The target is alpha-lytic protease from Lysobacter enzymogenes.

Target sequence: ANIVGGIEYSINNASLCSVGFSVTRGATKGFVTAGHCGTVNATARIGGAVVGTFAARVFPGNDRAWVSLTSAQTLLPRVANGSSFVTVRGSTEAAVGAAVCRSGRTTGYQCGTITAKNVTANYAEGAVRGLTQGNACMGRGDSGGSWITSAGQAQGVMSGGNVQSNGNNCGIPASQRSSLFERLQPILSQYGLSLVTG

Starting binder: MSEEKIKKLLENVDEHLKEKGVSEKIRKKFLKELRKILEEEGDDEFVILIIEVEEVDGKITIKMNSSQGISLVFEDKV

Modelled complex:
């Protein structure tokens, strides 16, 4: 499969999440995603085909994971934007007030601004701390998907948000949205990962 | 929502509020209101409670938003 941020993958033939970013660890191919998407050794599939397994994760506390991929996969420095893409250029962290977009399998490519940092989300499993909040809308299944600036600076992976009964927060005003992502840089440093860039 | 999930969420929120410096008195009042909401309107799917605390001029405001579209604004004197 072509590994592109925002595309759908399944975990153990059951739940669905979205790819964050293509990465490498030495010769091993991978992608980063959300920790709540799967436990270590869970099987990831794209288009029904096995692509890899969860190599490591933290959830709760943080919400991060990476999936180690088989050698047959093609890593691309891209995040899906409809029929187009955003080229991943780096991982310079954007400030509160900056424009940011996210990509995922449920709501596609959605844009807004970063509204707060160091946000805590309280899950039944435990608290997740240090999240960044934006007002781009999201939906169930967008978990793990890319957050990126239009200039190609990767920001993080989708953790969660204040979805409504319809499964997303796209139907409420941007001022009422709380869409949360796990910062990318700590994921890369914790697992010794290199971001794939173009 | 199951009683066990409600208990775990309330414990996590209590810890979060302690970290923010919220007094035991105010935490107890807030958690009582939050429990009512979770019992009445919570479901078992992926509940996320996003808590913001602000203290201005002797008044504390605690705002909660949830993944269920439920919100609570709580105000009290410090």
């Amino acid at each position: 499969a072509n590994i592109v941020g925002g595309i759908e993958y399944s975990i153990n033939n059951a739940s669905l999440c979205s790819v964050g970013f293509s990465v490498t660890r030495g010769a091993t191919k991978g992608f980063v995603t959300a920790g709540h998407c799967g436990t270590v050794n869970a099987t990831a599939r794209i288009g029904g085909a096995v692509v890899g397994t969860f190599a490591a994760r933290v959830f709760p506390g943080n919400d991060r994971a990476w999936v180690s991929l088989t050698s047959a996969q093609t890593l691309l420095p891209r995040v899906a934007n409809g029929s187009s893409f955003v080229t991943v250029r780096g991982s310079t962290e954007a400030a509160v007030g900056a424009a940011v977009c996210r990509s995922g399998r449920t709501t596609g490519y959605q844009c807004g601004t970063i509204t707060a940092k160091n946000v805590t989300a309280n899950y039944a499993e435990g608290a997740v701390r240090g999240l960044t909040q934006g007002n781009a809308c999201m939906g169930r299944g967008d978990s793990g998907g890319s957050w990126i600036t239009s200039a190609g600076q990767a920001q993080g992976v989708m953790s969660g948000g204040n979805v409504q009964s319809n499964g997303n927060n796209c139907g409420i005003p941007a001022s009422q949205r709380s869409s949360l992502f796990e910062r990318l840089q700590p994921i890369l440093s914790q697992y010794g990962l290199s971001l794939v860039t173009g | 929502m199951s009683e066990e999930k409600i208990k775990k969420l309330l414990e996590n929120v209590d810890e979060h509020l302690k970290e923010k410096g919220v007094s035991e008195k105010i935490r107890k009042k807030f958690l009582k209101e939050l429990r009512k909401i979770l019992e009445e309107e919570g479901d078992d799917e992926f509940v996320i409670l996003i808590i913001e605390v602000e203290e201005v001029d002797g008044k504390i405001t605690i705002k909660m938003n949830s993944s269920q579209g439920i919100s609570l604004v709580f105000e009290d004197k410090v």

Every structure and every change in binding described here is a prediction, not a measurement.

## Mutant 1

What happens with His16Lys + Ile48Ser, in the binder's first helix and first strand?

Result: The swaps are expected to reduce affinity greatly. In the parent, His16 rests against the target's Thr120 and hydrogen-bonds to its Asn122, while Ile48 packs against target Ala121, Tyr123 and Gly160. The mutant cannot be placed reliably, perhaps partly because small, polar serine cannot cover that nonpolar patch. The parent stays.

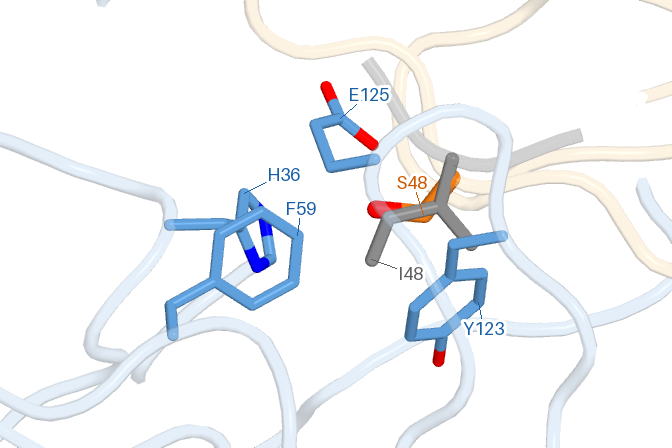
Ile48Ser, with the old binder overlaid on the new pose: old side chain gray, new one orange, and target His36, Phe59, Tyr123 and Glu125 blue. Dashes in these pictures mark polar contacts in a single prediction; some don't hold up in repeat predictions, and the text doesn't count them.

## Mutant 2

How does the binder take Val47Trp + Ser66Gln, in a loop and the second strand?

Result: The calculation disfavors the pair, so it is dropped. Val47 only grazes target residues 122–124, and Ser66 grazes target Asn162 and Val163. With both enlarged, no dependable pose emerges, suggesting that light contact need not mean spare room.

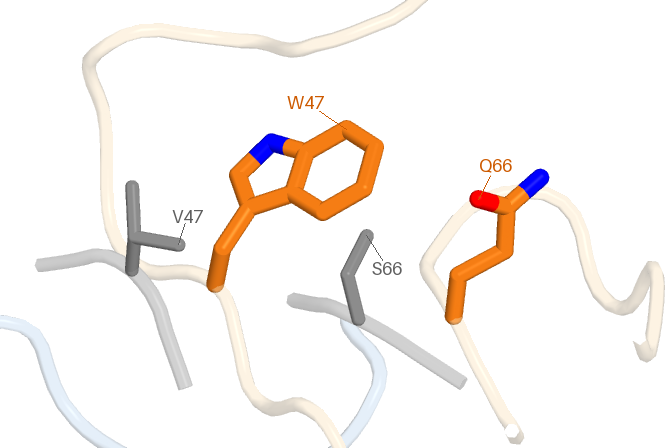
Val47Trp + Ser66Gln, with no target residue near enough to draw.

## Mutant 3

What about Asn12Val + Phe46Leu, in the first helix and the loop before the first strand?

Result: The modelled interface improves greatly, and this becomes the parent. Asn12 hydrogen-bonds to the backbone of target Tyr123 and touches target Gly126. Val12 gives up the bond but nestles against the target's Asn122, Gly126 and Ala127. Where Phe46 makes no lasting contact, Leu46 reaches target His36 and Tyr123. Binder Asp44 also gains a salt bridge to target Arg140. Closer nonpolar packing is the likely reason, though neither swap can be credited alone.

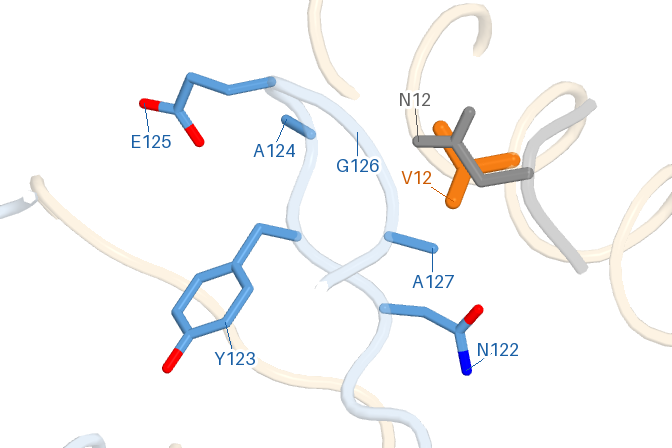
Asn12Val beside target Asn122 through Ala127.

## Mutant 4

Where do Glu19Asp + Leu49Asn, in the first helix and first strand, lead?

Result: By the model, this mutant is far less likely to bind, and it is discarded. The parent's Glu19 forms a salt bridge with target Arg129, and its Leu49 pairs backbone to backbone with target Asn122. The mutant has no trustworthy pose. Aspartate may fall short of the arginine, or asparagine may unsettle the strand.

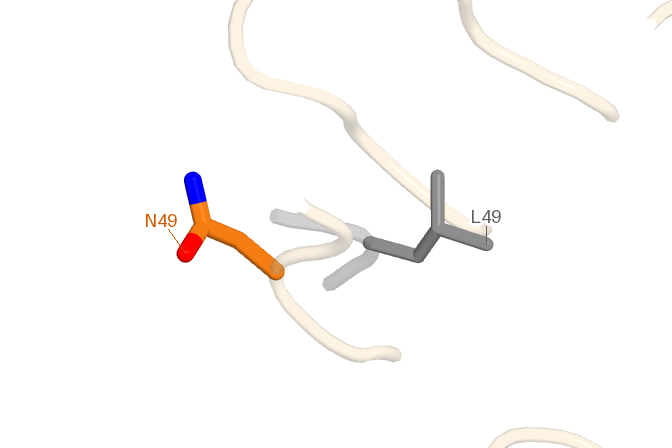
Leu49Asn, with the old binder overlaid on the new pose and no target residue in range.

## Mutant 5

What follows from Val12Ser + His16Gln, a helical turn apart?

Result: The pair is predicted to be very harmful, so the parent stands. Val12 and His16 both lie against target Asn122, and without them the model finds no convincing placement. Serine plausibly offers too little nonpolar surface, although glutamine may share the blame.

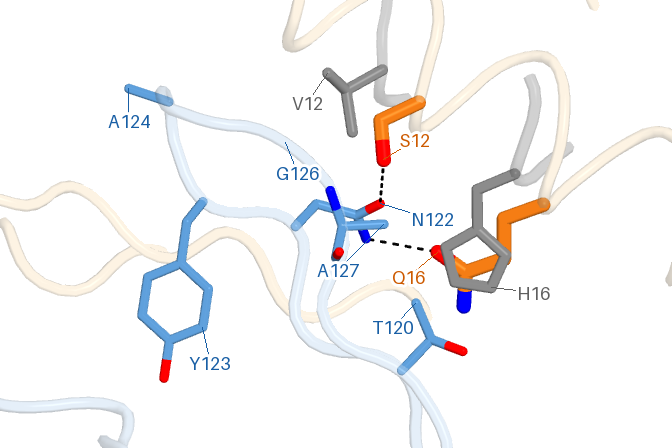
Val12Ser + His16Gln near target Thr120, Asn122, Gly126 and Ala127.

## Mutant 6

How do Leu46Pro + Ile48Val fare, where the loop enters the first strand?

Result: The modelled interface deteriorates, and neither swap is kept. Pro46 loses target His36 and only brushes target Tyr123. The shorter Val48 keeps the target's Ala121 and Tyr123 but misses its Gly160. Binder Asp44 and Ser67 also lose their links to target Arg140. Both new side chains seem to lack reach.

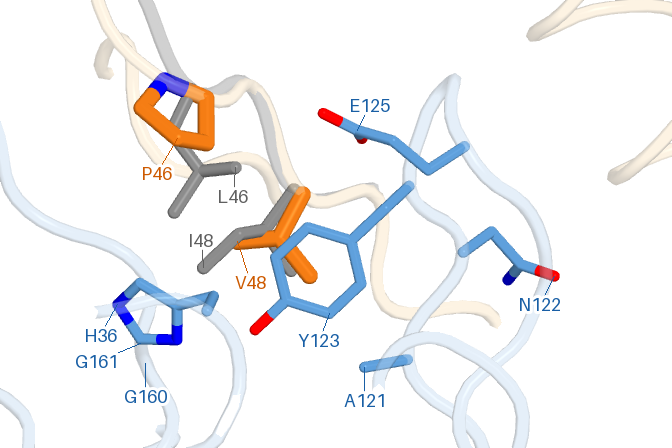
Leu46Pro + Ile48Val near target His36, Ala121, Tyr123 and Gly160.

## Mutant 7

What do Leu9Met + Gly69Tyr do, in the first helix and a late loop?

Result: They are expected to reduce affinity sharply and are set aside. Met9 meets target Tyr123 and Ala124 as leucine does, but Tyr69 loses glycine's backbone hydrogen bond to target Val163. Binder Leu46 also leaves target His36, and binder Glu45 replaces Asp44 at target Arg140. Glycine may allow a backbone shape that tyrosine resists.

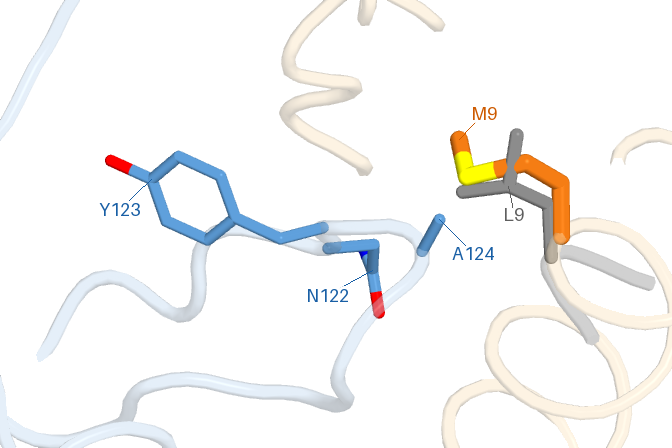
Leu9Met beside target Asn122, Tyr123 and Ala124.

## Mutant 8

And Leu9Phe + Leu46Phe, which put aromatic rings in the helix and loop?

Result: The calculation strongly disfavors them, leaving the parent in place. Phe9 retains target Tyr123 and Ala124, but Phe46 loses leucine's hold on target His36 and Tyr123. New salt bridges from binder Asp43 and Glu45 to target Arg140 replace that of Asp44. Phe46 also lacks stable contact in the starting binder, so its ring probably fits poorly.

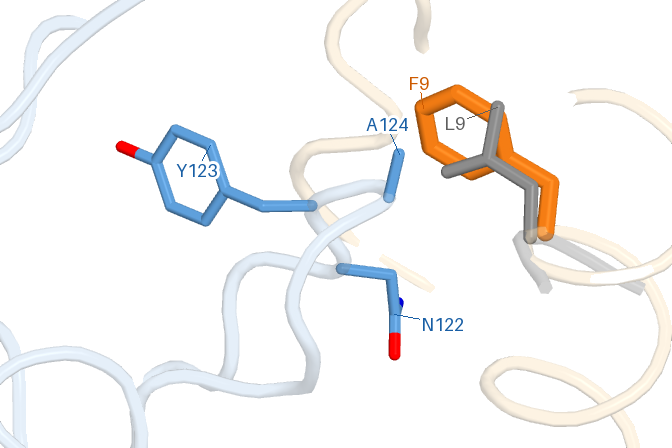
Leu9Phe beside target Asn122, Tyr123 and Ala124.

## Mutant 9

What comes of Val13Gln + Val47Tyr, in the same helix and loop?

Result: This mutant is much less likely to bind, by the model, and is dropped. Gln13 trades valine's packing against target Asn122 for a hydrogen bond, while Tyr47 still only skims the surface. Despite gains elsewhere, binder Leu9 leaves target Tyr123, and binder Leu49 loses a hydrogen bond to Asn122. Glutamine may compete with the strand for that asparagine.

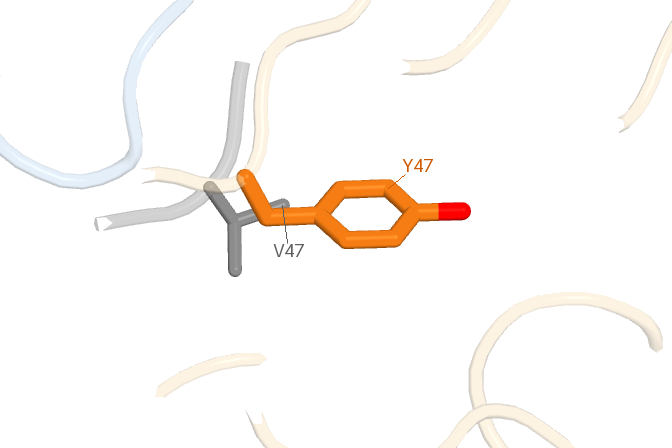
Val47Tyr, with no target residue close enough to show.

## Mutant 10

How does the first helix respond to Lys8Asp + Val12Ser?

Result: The swaps are predicted to be very harmful and go no further. The parent's Lys8 leans on target Ala124, and its Val12 covers target Asn122, Gly126 and Ala127. With shorter or more polar replacements, the pose becomes uncertain. Both Ser12 mutants behave this way, which casts suspicion on serine without isolating it.

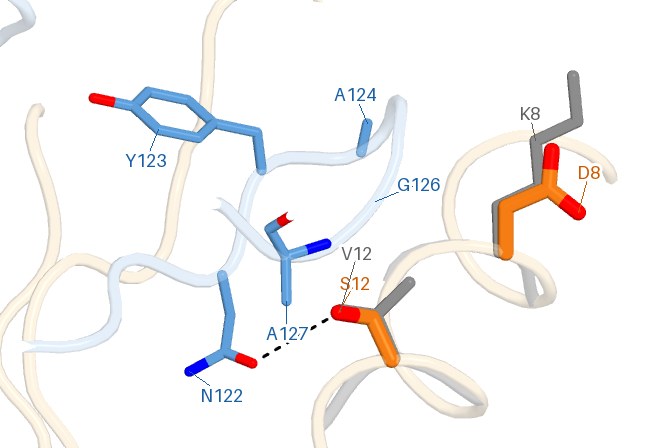
Lys8Asp + Val12Ser near target Asn122, Ala124, Gly126 and Ala127.

## Mutant 11

What happens with Lys8Arg + Ile48Met, in the first helix and first strand?

Result: The pair is expected to enhance affinity and forms the new parent. Arg8 keeps the contact with target Ala124. Met48 holds target Ala121 and Tyr123 and touches the target's Gly161 in place of Gly160, although binder Asp44 loses its salt bridge. Long, flexible methionine may follow this surface better, but arginine could contribute too.

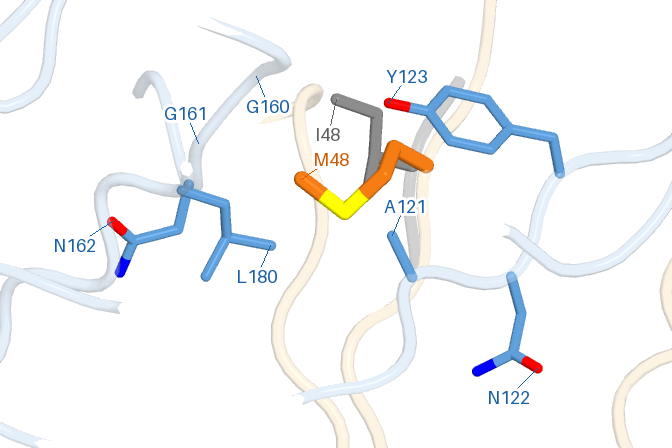
Ile48Met among target Ala121, Tyr123, Gly160, Gly161 and Leu180.

## Mutant 12

What of His16Leu + Ile50Gly, further along that helix and strand?

Result: The modelled interface deteriorates severely, and the parent is retained. No reliable pose remains. Leucine cannot make His16's hydrogen bond to target Asn122, and glycine has no side chain to replace Ile50 against target Leu180. Either loss could be responsible.

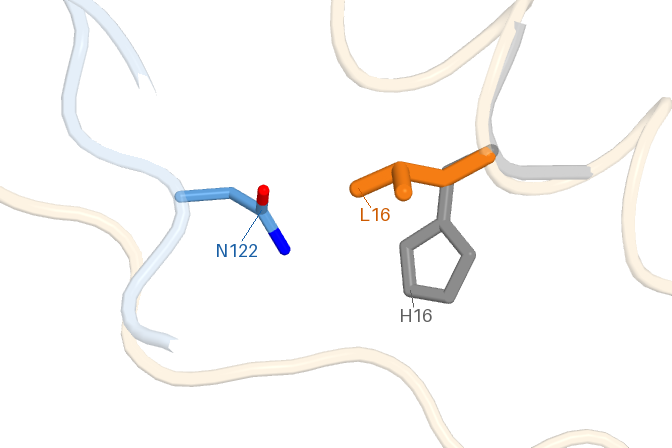
His16Leu near target Asn122, with the old binder overlaid on the new pose.

## Mutant 13

How do His16Ser + Leu49Thr fare, both at positions contacting target Asn122?

Result: They are disfavored by the calculation and left behind. Ser16 keeps the hydrogen bond to Asn122 but loses histidine's packing there and on target Thr120. Thr49 preserves the backbone bonds, and binder Asn65 gains a hold on target Asn162. A hydrogen bond alone may be insufficient at position 16.

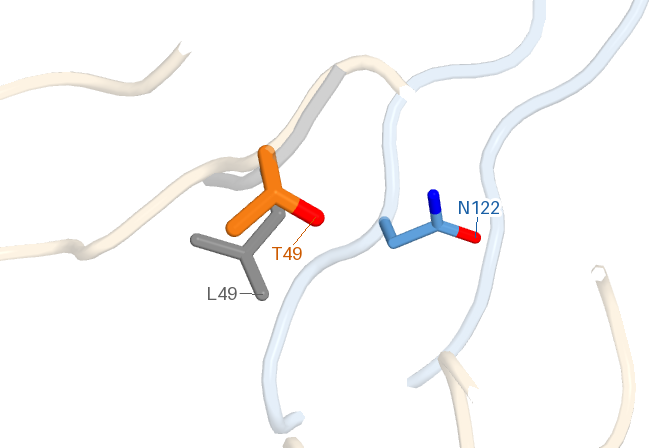
Leu49Thr beside target Asn122.

## Mutant 14

Where do Val13Asp + Leu46His, polar swaps in the helix and loop, lead?

Result: They are predicted to be harmful and are not kept. Leu46 has no stable contact in this parent's model, whereas His46 packs against target His36 and Tyr123 and hydrogen-bonds to the target's Glu125 and His36 backbone. Asp13 bonds to target Asn122, but binder Leu49 loses a bond there, and binder Met48 shifts from target Ala121 to Leu180. The echo of Gln13 suggests that polarity at position 13 is costly.

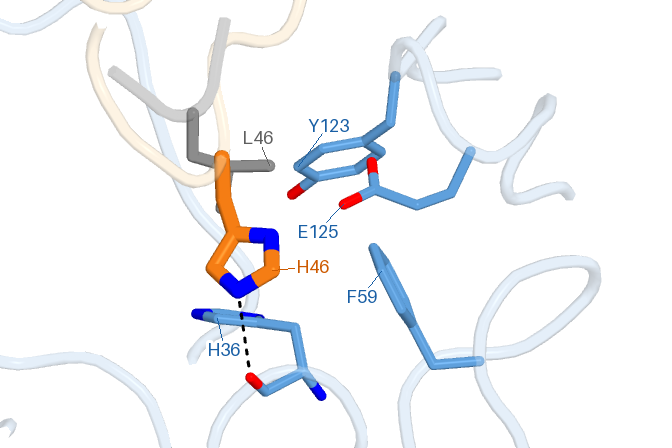
Leu46His among target His36, Phe59, Tyr123 and Glu125.

## Mutant 15

What about the loop neighbors Leu46Thr + Val47Ala?

Result: By the model, the mutant is probably less likely to bind, so the parent stays. Position 46 lacks steady contact before and after, and position 47 still just grazes target residues 122–124. The contacts do not explain the difference.

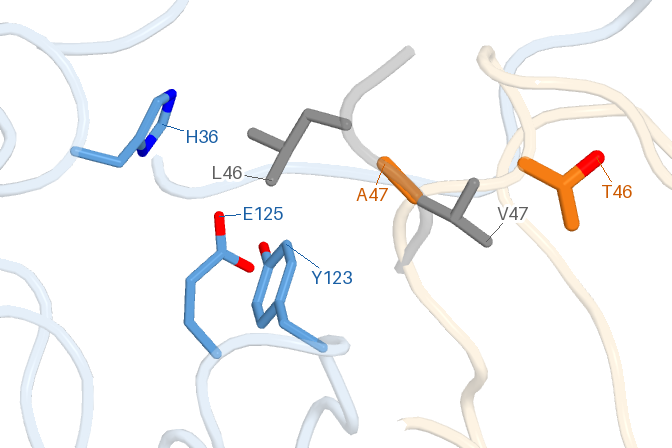
Leu46Thr + Val47Ala near target His36, Tyr123 and Glu125.

## Mutant 16

What do His16Thr + Ser67Asn do, in the first helix and the loop after the second strand?

Result: The pair is predicted to be helpful and is carried forward. Thr16 gives up target Thr120 but both hydrogen-bonds to and packs against target Asn122. Asn67 keeps serine's backbone hydrogen bond with target Arg140. Threonine's methyl group may supply packing that Ser16 lacks, though the contacts do not show why this mutant surpasses its parent.

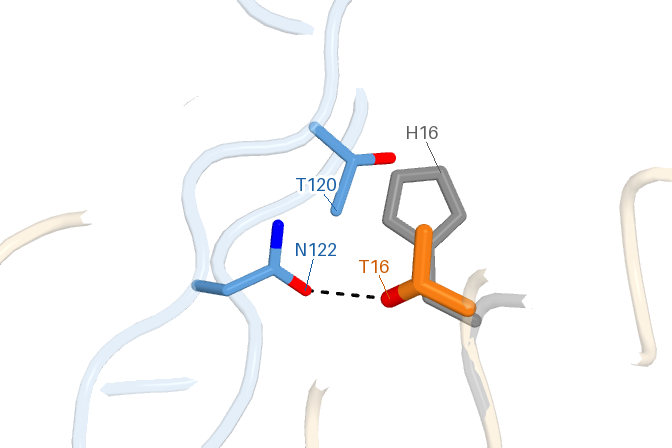
His16Thr beside target Thr120 and Asn122.

## What the target wants

The best design carries Lys8Arg + Asn12Val + His16Thr + Phe46Leu + Ile48Met + Ser67Asn, and the calculation favors it far above the start.

Final binder: MSEEKIKRLLEVVDETLKEKGVSEKIRKKFLKELRKILEEEGDDELVMLIIEVEEVDGKITIKMNSNQGISLVFEDKV

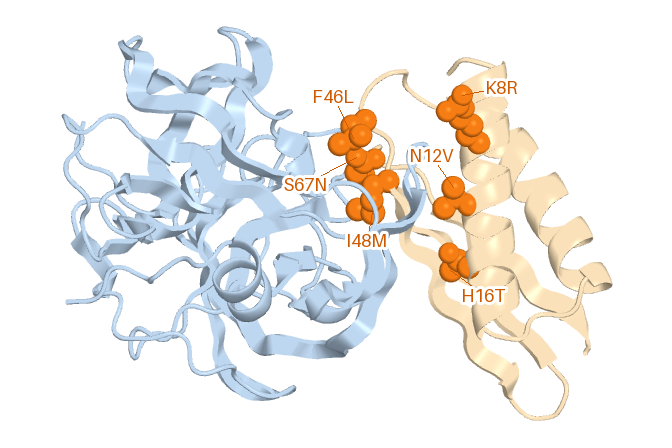
The final complex, target pale blue and binder pale orange, with side chains that differ from the start as orange spheres.

The predictions favor a binder that grips the target's Ala121–Ala127 stretch with a helix and a strand. Because the swaps come in pairs, each preference is an inference.

On the binder's helix, they favor a long side chain at 8 and leucine at 9 against target Ala124, and nonpolar valines at 12 and 13. Position 16 does best when it both packs against and hydrogen-bonds to target Asn122, while Glu19 reaches target Arg129.

Along the binder's loop and strand, they favor Leu46 near target His36 and Tyr123, a long nonpolar residue at 48, Leu49 paired by its backbone with target Asn122, and Ile50 against target Leu180. Binder Asn67 and Gly69 add backbone hydrogen bonds with target Arg140 and Val163.

The predictions disfavor designs with polar residues at binder positions 12 or 13, smaller side chains at 48 or 50, or bulky aromatics at 46, 47 or 69. An added hydrogen bond or salt bridge is no assurance of a better modelled interface.